Interviewer: The target is a YdhG-like domain-containing protein: MTNRSAEVDAFMAALDHPRAALVQQIRLAILTAEPKVTERIKWNAPSFCRDGVDRVTFNLRPADRVHLIFHRGSTARQDPAPFHFEDSTGLLVKITEERGQVTFFDADAVRAGKASLLALVHAWIRA

The starting antibody Fv is: VH: EVQLVQSGAEVKKPGESLKISCKGSGYTFIKRNIGWVRQMPGKGLEWMGMINPAISKTYYSEKFKVQVTISADKSISTAYLQWSSLKASDTAMYYCARGKGSGFSALAYWGQGTLVTVSS VL: DIVMTQTPLSLSVTPGQPASISCRSSQSVEYDEGKYALHWYLQKPGQSPQLLIYEASKRASGVPDRFSGSGSGTDFTLKISRVEAEDVGVYYCMQSYEETLTFGQGTKVEIK

Co-folded model of the target and the binder:
């Protein structure tokens, strides 16, 4: 796949996290589902970018789960209109109108929620 | 057992370059970040920055970002702290430290320190 | 950078008496519900720093149970229930919440 980064591959190969295998599974699923998404390392975690802006980033600090932060990046936005997003999947727990999170505690949760996660990512990065 | 062994004490003159080292053993070197901490004589601890050796990605305290270079050679499990031009104010004890976990975590393992003295 | 403020900066304690050190951060260091990127270190005279408490309240391996940590949000406390001669040194809090880590100024603990 052409959107896979050697930097993120090296990061994942060295990652010492109890959920590393699940993180890798989700990472590859997102890259496969979204060919125009690029990836990099931000905040010491894999981050998925659309049009050069980080939109979905793993949070690897919690050891007992797979944790994803949905956001609109740290770069100044030029859009003056209020951001509005409705989650049809039920996975997104809002933090603010522009930030949300998704949590999977184990492999069973990932298996059950992966299709919904990919649908959420697809909708989120286009909003 | 995790060990961080630092290079020996240095006596330098202002304007000279210096590169000090921290060799990690007892763990897989690329699986943990290594940080550097400065302690000026009689003063407290100051975090300078750290490196993820797997990808050579560095994180710096804003205070030290342009003053030092942090690097690593993963083939010999060694992290480095480097000055291109030392000042008398660089006289301090320098510690390397490894996090307890991955990423940004408590600094659980510490080297023995490297005393750097910069004087005319 | 997150500023870490310790009080007191110096403490003189009679052996066997308790000691308490406060650390305040300039912003929350809560990285997850009830989990804090706040840690405590002791530097004994002539030694490298050693980790005492991590994530606000978890005792590092080999640390005596007379050391305890507590707090939340921006306010954290290290307590020594009965100070011993070997506890002399400088105590530091440190945050690892952001990509830049910062220490408090240190609290020097001496035996009276």
């Amino acid at each position: 796949m052409t959107n896979r980064s050697a930097e993120v591959d090296a990061f994942m190969a060295a990652l010492d996290h109890p959920r590393a295998a699940l993180v890798q599974q989700i990472r590859l699923a997102i890259l496969t589902a979204e060919p125009k998404v690029t990836e990099r390392i931000k905040w010491n975690a894999p981050s998925f970018c659309r049009d050069g802006v980080d939109r979905v980033t793993f949070n690897l600090r919690p050891a007992d789960r797979v944790h994803l932060i949905f956001h609109r990046g740290s770069t100044a936005r030029q859009d003056p209109a209020p951001f509005h997003f409705e989650d049809s999947t039920g996975l997104l727990v809002k933090i603010t109108e522009e930030r949300g999170q998704v949590t999977f505690f184990d492999a069973d949760a990932v298996r059950a929620g992966k299709a919904s996660l990919l649908a959420l990512v697809h909708a989120w990065i286009r909003a | 057992e995790v060990q961080l062994v630092q290079s020996g004490a240095e006596v330098k003159k202002p304007g000279e370059s210096l590169k000090i080292s921290c060799k990690g053993s007892g763990y897989t070197f690329i699986k943990r970040n290594i940080g550097w901490v400065r302690q000026m004589p009689g003063k407290g601890l100051e975090w300078m920055g750290m490196i993820n050796p797997a990808i050579s990605k560095t994180y710096y305290s804003e205070k030290f970002k342009v003053q030092v270079t942090i690097s690593a050679d993963k083939s010999i499990s060694t992290a480095y702290l480097q000055w291109s031009s030392l000042k008398a104010s660089d006289t301090a004890m320098y510690y390397c430290a490894r996090g307890k976990g991955s990423g940004f975590s408590a600094l659980a393992y510490w080297g023995q320190g490297t005393l750097v003295t910069v004087s005319s | 950078d997150i500023v870490m403020t310790q009080t007191p900066l110096s403490l003189s304690v009679t052996p066997g008496q308790p000691a308490s050190i406060s650390c305040r951060s300039s912003q929350s260091v809560e990285y997850d519900e009830g989990k804090y990127a706040l840690h405590w270190y002791l530097q004994k005279p002539g030694q490298s720093p050693q980790l005492l408490i991590y994530e606000a309240s978890k005792r590092a391996s080999g640390v005596p149970d007379r050391f305890s940590g507590s707090g939340s949000g921006t306010d954290f406390t290290l307590k020594i229930s009965r100070v011993e001669a070997e506890d002399v040194g400088v105590y530091y809090c440190m945050q690892s919440y952001e990509e830049t880590l910062t220490f408090g100024q240190g609290t020097k603990v001496e035996i009276k």

Designer: Every structure and binding outcome here is a computational prediction, and none comes from an assay.

Interviewer: Numbering each chain sequentially, the first mutant changes heavy isoleucine 30 to lysine and heavy lysine 31 to tyrosine. The old residues rest against target Ala14 and Asp16, respectively. What is the net effect on binding?

Designer: A large predicted loss against the starting design, our baseline. No reliable pose emerges, so contacts cannot tell us which edit hurts.

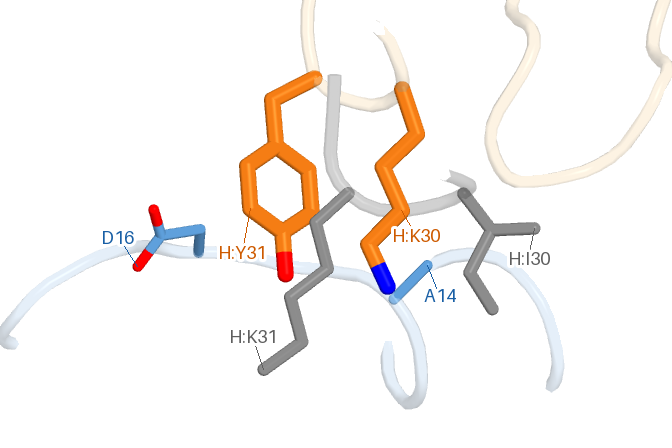
Heavy isoleucine 30 to lysine and lysine 31 to tyrosine near target Ala14 and Asp16, with old side chains gray, new ones orange and target residues blue. Only one of the repeated predictions is pictured each time, with dashes for its possible hydrogen bonds; the text follows the consensus of the predictions, so the two can differ.

Interviewer: Heavy Arg32 forms a salt bridge with target Asp16, while light Glu98 grazes target Trp43 and Arg61. Tell me whether heavy arginine 32 to histidine, with light glutamate 98 to lysine, affects binding.

Designer: It seems to: predicted binding weakens, and the baseline stays. The mutant's placement is uncertain, and neither edit can be blamed individually.

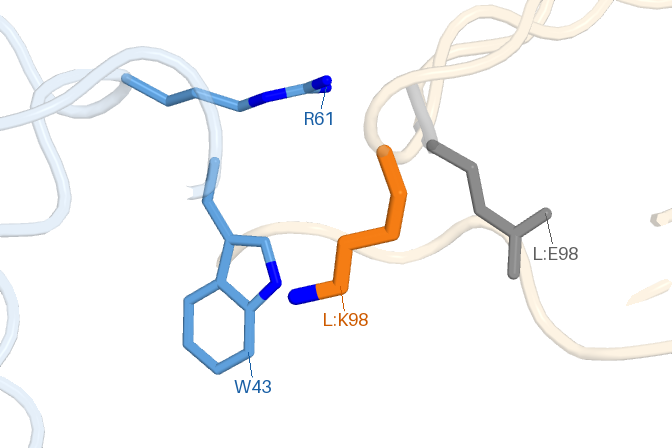
Light glutamate 98 to lysine, with target Trp43 and Arg61.

Interviewer: Heavy Lys31 lies against target Asp16, and light Glu33 has no lasting partner. Does the antibody bind better with heavy lysine 31 to arginine and light glutamate 33 to aspartate?

Designer: Yes, it is predicted to, and both edits enter the baseline. Heavy Arg31 still lies against Asp16, and light Asp33 gains a salt bridge to target Arg61. Light Asp32 loses its bridge to target Arg65 and heavy Phe104 leaves target Trp43, but light Lys35 escapes Arg65's like charge. The shorter acid may position its charge better, though either edit could contribute.

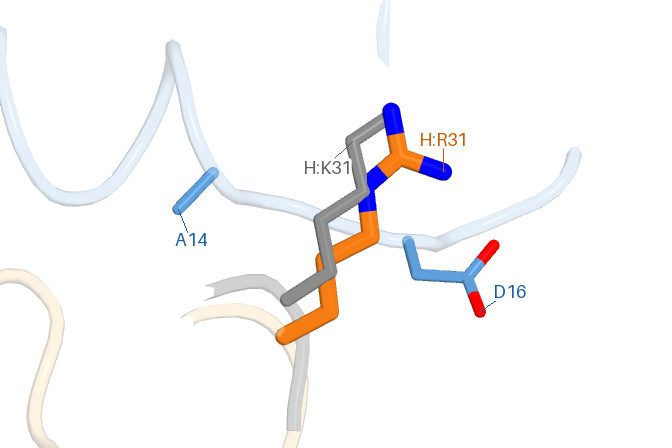
Heavy lysine 31 to arginine, with target Ala14 and Asp16.

Interviewer: I'm considering ordering light aspartate 33 to glutamate with light tyrosine 97 to leucine. The aspartate pairs with target Arg61, and the tyrosine now has no consistent contact. Is binding better or worse?

Designer: Worse; predicted binding drops. Light Leu97 and Ser96 make backbone hydrogen bonds to Arg61, but the salt bridge disappears, and those bonds probably fail to replace it.

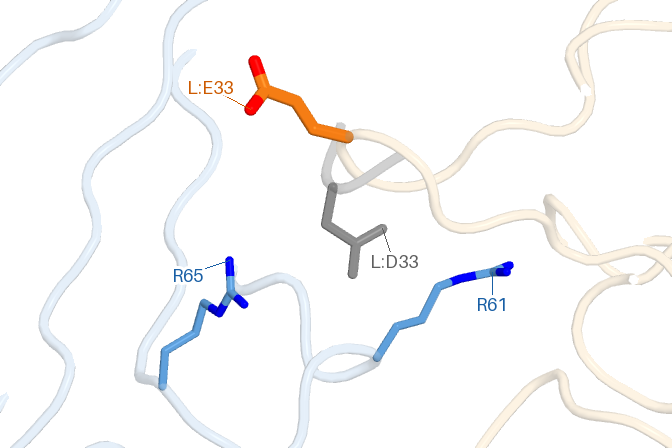
Light aspartate 33 to glutamate, with target Arg61 and Arg65.

Interviewer: Suppose light aspartate 33 to glutamate comes with light lysine 35 to glutamate. That lysine sits near the like charge of target Arg61, the aspartate's partner. Is this an improvement?

Designer: No, it's predicted to be on par, so the baseline stands. The pose shifts: light Glu33 only brushes target Gln101, while light Glu35 and Asp32 form salt bridges with target Arg65, and heavy Phe104 reaches target Trp43 and Arg61. These gains may offset the lost bridge.

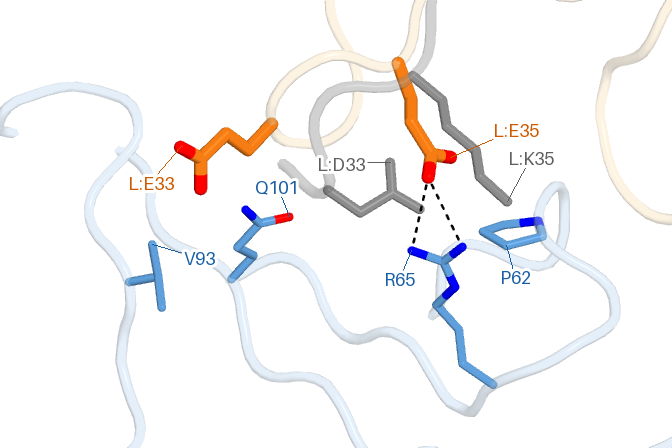
Light aspartate 33 and lysine 35, each to glutamate, near target Arg65 and Gln101, with the old binder laid onto the new pose.

Interviewer: Heavy Ile55 nestles among target Glu7, Ala10, Phe11 and Ile41, and light Asp33 holds target Arg61. What is the net effect of heavy isoleucine 55 to tyrosine with light aspartate 33 to tryptophan?

Designer: A large loss in computed binding, with no dependable pose. Tyrosine may be too bulky against that helix, and tryptophan cannot form a salt bridge, but their effects aren't separable.

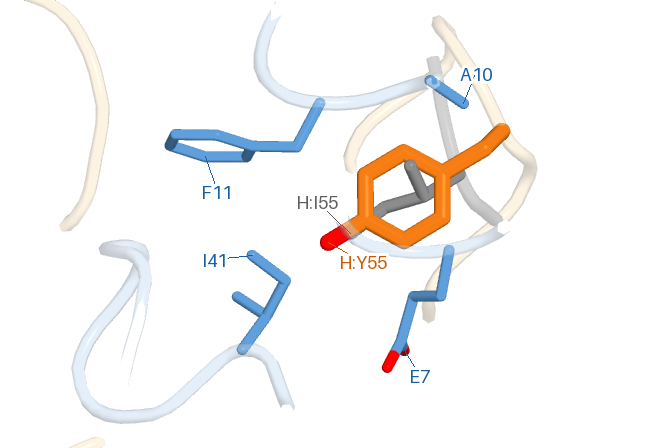
Heavy isoleucine 55 to tyrosine, with target Glu7, Ala10, Phe11 and Ile41.

Interviewer: Heavy Arg31 leans on target Asp16, and light Tyr31 on target Arg61. Do heavy arginine 31 to glutamate and light tyrosine 31 to glycine affect binding?

Designer: They seem to: modelled binding weakens sharply, and the complex cannot be placed with confidence. Plausibly glutamate repels Asp16, while glycine removes the ring that supports Arg61.

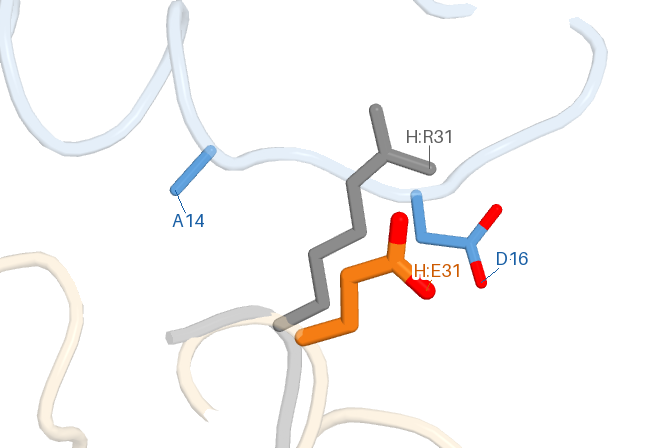
Heavy arginine 31 to glutamate near target Ala14 and Asp16, with the mutant laid onto the earlier pose.

Interviewer: In heavy CDR3, take glycine 101 to glutamine, serine 102 to tyrosine and alanine 106 to glycine. The serine skims target Asn44, and the others make no regular contact. Does this bind better?

Designer: Yes, better in the prediction, and all three join the baseline. Heavy Tyr102 settles against target Leu15, His17 and Leu60, hydrogen bonding to Leu60's backbone. Heavy Gln101 grazes target Arg61, and heavy Gly106 stays uninvolved. Heavy Phe104 also regains target Trp43, and light Glu99 pairs with target Lys42. The ring plausibly covers surface that serine cannot reach, although this mutant doesn't isolate it.

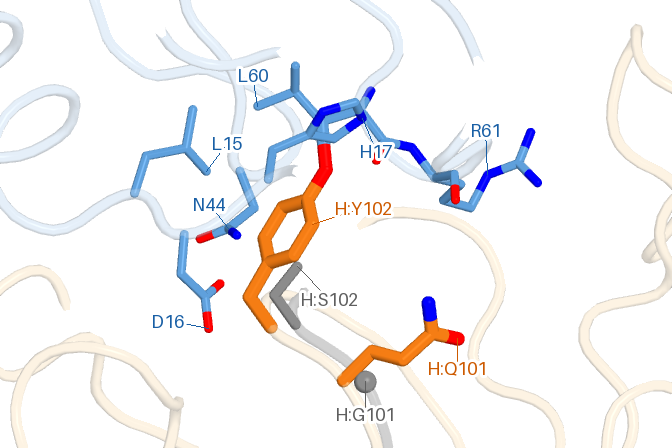
Heavy serine 102 to tyrosine and glycine 101 to glutamine, with target Leu15, His17, Asn44, Leu60 and Arg61.

Interviewer: What about ordering heavy arginine 32 to histidine with heavy alanine 108 to tyrosine? The arginine bridges to target Asp16, while the alanine has no stable contact. Better or worse?

Designer: Better; predicted binding improves, and both edits are kept. Neither new residue steadily touches the target, but heavy Arg31 takes over the Asp16 salt bridge, and heavy Tyr59 and the heavy Gln101 backbone hydrogen bond to target Asn44. The bond to target Leu60 and the bridge to target Lys42 go. The benefit looks indirect, perhaps through loop positioning.

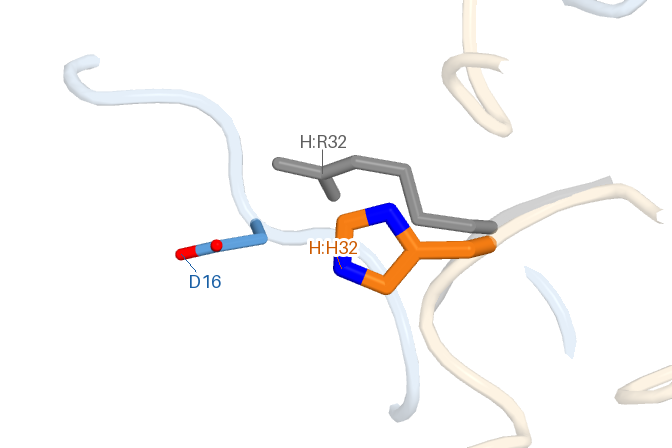
Heavy arginine 32 to histidine, with target Asp16.

Interviewer: Heavy Asn33 just reaches target Asn44, and heavy Phe104 covers target Trp43 and Asn44. Is heavy asparagine 33 to serine with heavy phenylalanine 104 to proline an improvement?

Designer: No, it's a predicted step backward. Serine still grazes Asn44, but proline covers only Trp43, and heavy Tyr59 and Gly103 lose their Asn44 hydrogen bonds. New contacts, including a salt bridge from heavy Lys57 to target Glu7, apparently don't make up for that.

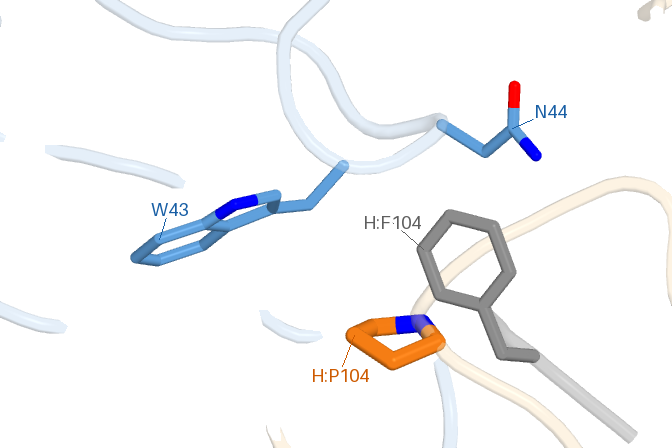
Heavy phenylalanine 104 to proline, with target Trp43 and Asn44.

Interviewer: Heavy Ile30 sits on target Ala14, and light Glu99 hydrogen bonds to the target Trp43 backbone. What is the net effect of heavy isoleucine 30 to valine and light glutamate 99 to tyrosine?

Designer: A net loss in predicted binding. The shorter valine scarcely reaches Ala14, and tyrosine lies against Trp43 without the hydrogen bond. Heavy Lys57 gains a bond to target Ile41, but heavy Gln101 and Gly103 lose theirs to target Asn44. Both reach and polar bonding may matter.

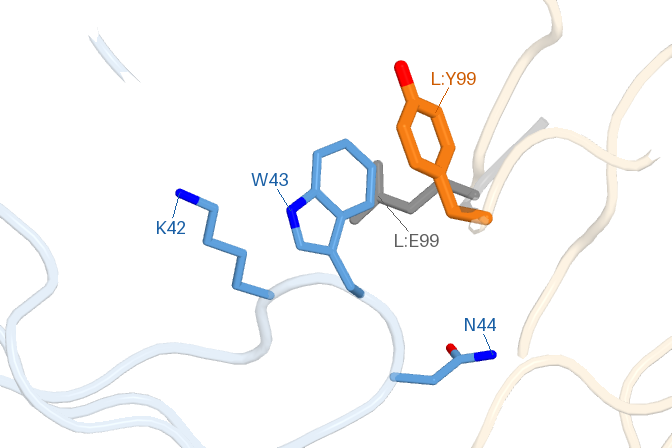
Light glutamate 99 to tyrosine, with target Lys42, Trp43 and Asn44.

Interviewer: Heavy Tyr102 rests on target Leu15, His17 and Leu60, and light Glu99 has that Trp43 bond. Tell me whether heavy tyrosine 102 to proline with light glutamate 99 to arginine affects binding.

Designer: It seems to: computed binding weakens greatly, leaving no trustworthy pose. Proline removes the aromatic ring and may distort the loop, while arginine could repel target Lys42.

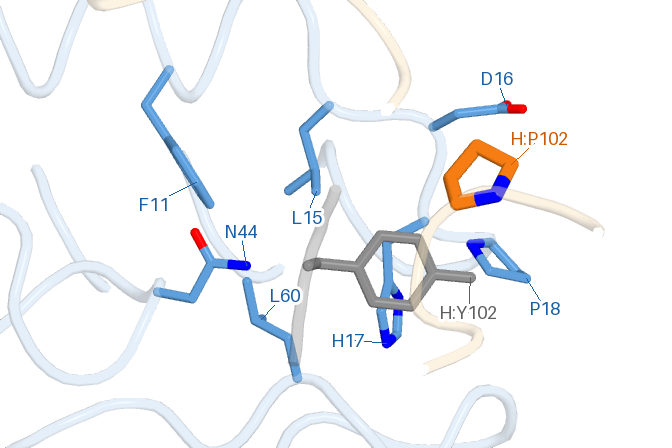
Heavy tyrosine 102 to proline near target Leu15, His17 and Leu60, with the mutant laid onto the earlier pose.

Interviewer: Heavy Ala54 lightly touches target Ala10 and Ala14, and light Asp33 pairs with target Arg61. Is binding better with heavy alanine 54 to valine and light aspartate 33 to glutamine?

Designer: No, it is predicted to be far worse. Valine presses on Ala14, but glutamine finds no steady partner. Light Asp32 bridges to target Arg65, with light Lys35 unfavorably close, while heavy Lys57 leaves target Ile41 and heavy Gly103 loses its bond to target Asn44. Lost charge, crowding at the helix or both could be responsible.

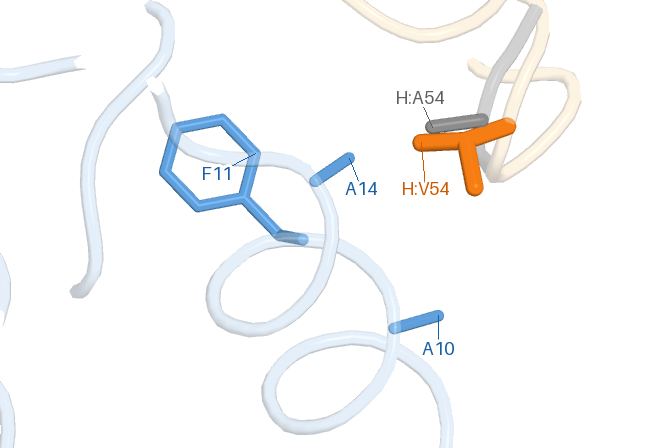
Heavy alanine 54 to valine, with target Ala10, Phe11 and Ala14.

Interviewer: Heavy Arg31 now bridges to target Asp16 and bonds to the backbone of target Ala14 and Leu15. Light Asp32 skims target Ile69, Ile95 and Gln101. If I order heavy arginine 31 to glutamate with light aspartate 32 to glycine, should I expect better or worse binding?

Designer: Much worse; expected binding drops steeply, with no credible pose. Both mutants carrying this glutamate fare badly, which fits repulsion by Asp16, though neither tests it alone.

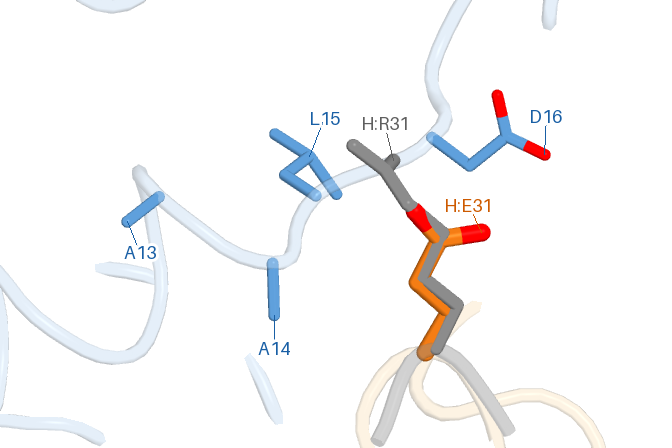
Heavy arginine 31 to glutamate near target Ala14, Leu15 and Asp16, with the mutant laid onto the earlier pose.

Interviewer: Heavy Asn33 grazes target Asn44, and heavy Tyr102 covers the patch around target Leu15. Is heavy asparagine 33 to tryptophan with heavy tyrosine 102 to asparagine an improvement?

Designer: No, it's a large predicted step backward. Tryptophan makes no lasting contact, and the new asparagine only brushes Leu15 and Asn44. Heavy Tyr59 and Gln101 lose their Asn44 bonds. A small amide probably cannot replace the ring, and tryptophan's bulk may disturb its neighbors.

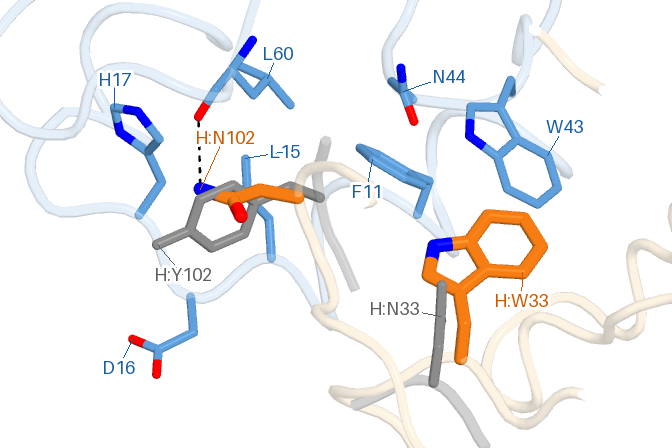
Heavy tyrosine 102 to asparagine and asparagine 33 to tryptophan, with target Leu15, His17, Asn44 and Leu60.

Interviewer: Consider heavy glutamine 101 to asparagine, heavy tyrosine 102 to glutamine and light threonine 100 to serine. The old glutamine's backbone bonds to target Asn44, the tyrosine covers that same patch, and the threonine has no regular partner. What is the net effect?

Designer: A net loss in modelled binding. Heavy Gln102 touches target Leu15 and bonds to the backbone of target Ala14 and Asp16, but gives up target His17 and Leu60. The other new residues make no steady contact, and heavy Tyr59 and Gly103 lose their Asn44 bonds. This again suggests that the aromatic surface is hard to replace.

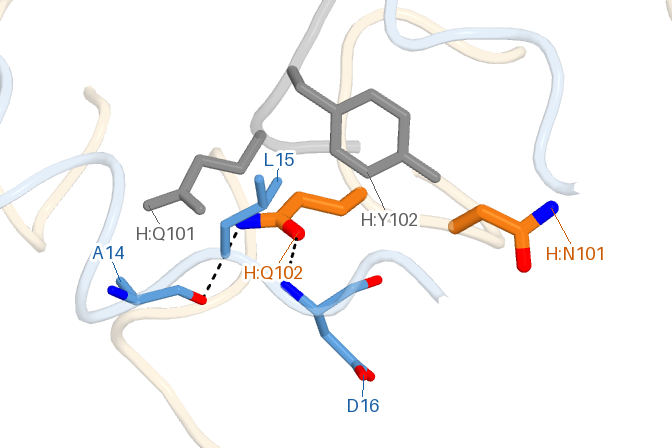
Heavy tyrosine 102 to glutamine and glutamine 101 to asparagine near target Ala14, Leu15 and Asp16, with the old binder laid onto the new pose.

Interviewer: Heavy Ala54 skims target Ala10 and Ala14, and heavy Lys57 lies along target Ile41. Does the antibody bind better with heavy alanine 54 to leucine and heavy lysine 57 to tryptophan?

Designer: No, far worse by prediction. Leucine meets Ala14, and tryptophan spreads from target Ile41 through Asn44, bonding to Ile41's backbone. Yet heavy Ile55 loses target Ala10 and Phe11, and heavy Tyr59 loses its Asn44 bond. Despite new hydrogen bonds elsewhere, the added bulk may lever this loop off the helix.

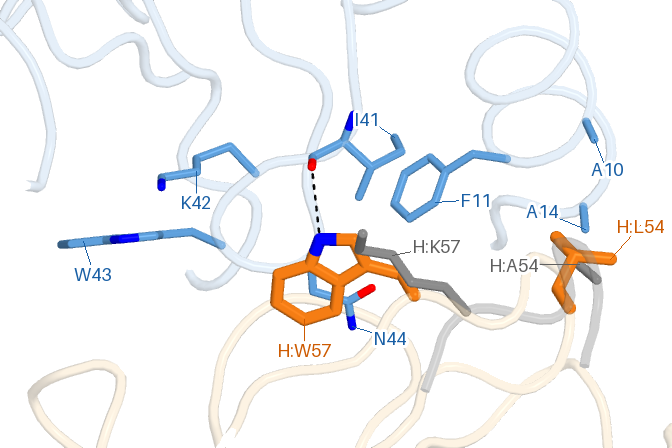
Heavy lysine 57 to tryptophan and alanine 54 to leucine, with target Ala10, Phe11, Ala14 and Ile41 through Asn44.

Interviewer: Which design comes out best overall?

Designer: The current baseline: VH: EVQLVQSGAEVKKPGESLKISCKGSGYTFIRHNIGWVRQMPGKGLEWMGMINPAISKTYYSEKFKVQVTISADKSISTAYLQWSSLKASDTAMYYCARGKQYGFSGLYYWGQGTLVTVSS VL: DIVMTQTPLSLSVTPGQPASISCRSSQSVEYDDGKYALHWYLQKPGQSPQLLIYEASKRASGVPDRFSGSGSGTDFTLKISRVEAEDVGVYYCMQSYEETLTFGQGTKVEIK

Its heavy chain carries lysine 31 to arginine, arginine 32 to histidine, glycine 101 to glutamine, serine 102 to tyrosine, alanine 106 to glycine and alanine 108 to tyrosine. Its light chain carries glutamate 33 to aspartate. It is predicted to bind far better than the start, with moderate confidence in the interface.

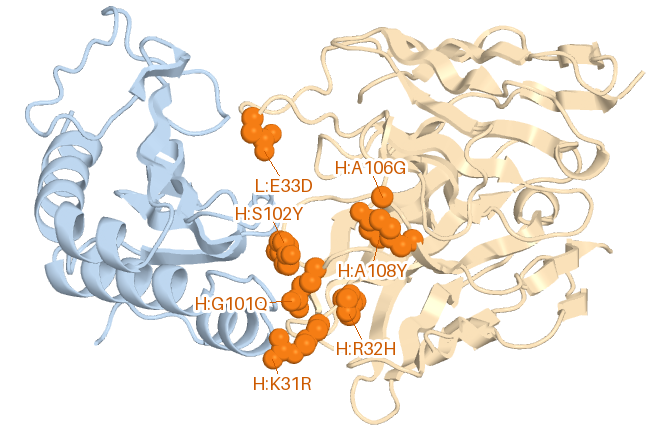
The final complex, with the target pale blue, the binder pale orange and side chains that differ from the start as orange spheres.

Interviewer: What does this target want from a binder?

Designer: The edits come in groups, so each position's role is inferred. The predictions favor complementary charges: arginine at heavy 31 for target Asp16, and aspartate at light 33 for target Arg61. They favor aromatic rings at heavy 102 against target Leu15, His17 and Leu60, at heavy 104 against target Trp43 and Asn44, and at light 31 against Arg61. Isoleucines at heavy 30 and 55 suit the target's helix. Hydrogen bonds complete the fit, from heavy Tyr59 and the heavy CDR3 backbone to Asn44, and from light Glu99 to Trp43's backbone.

The predictions disfavor an acid at heavy 31, a neutral residue at light 33, removal of those rings, and extra bulk at heavy 54, 55 or 57, even where a larger side chain makes new contacts of its own.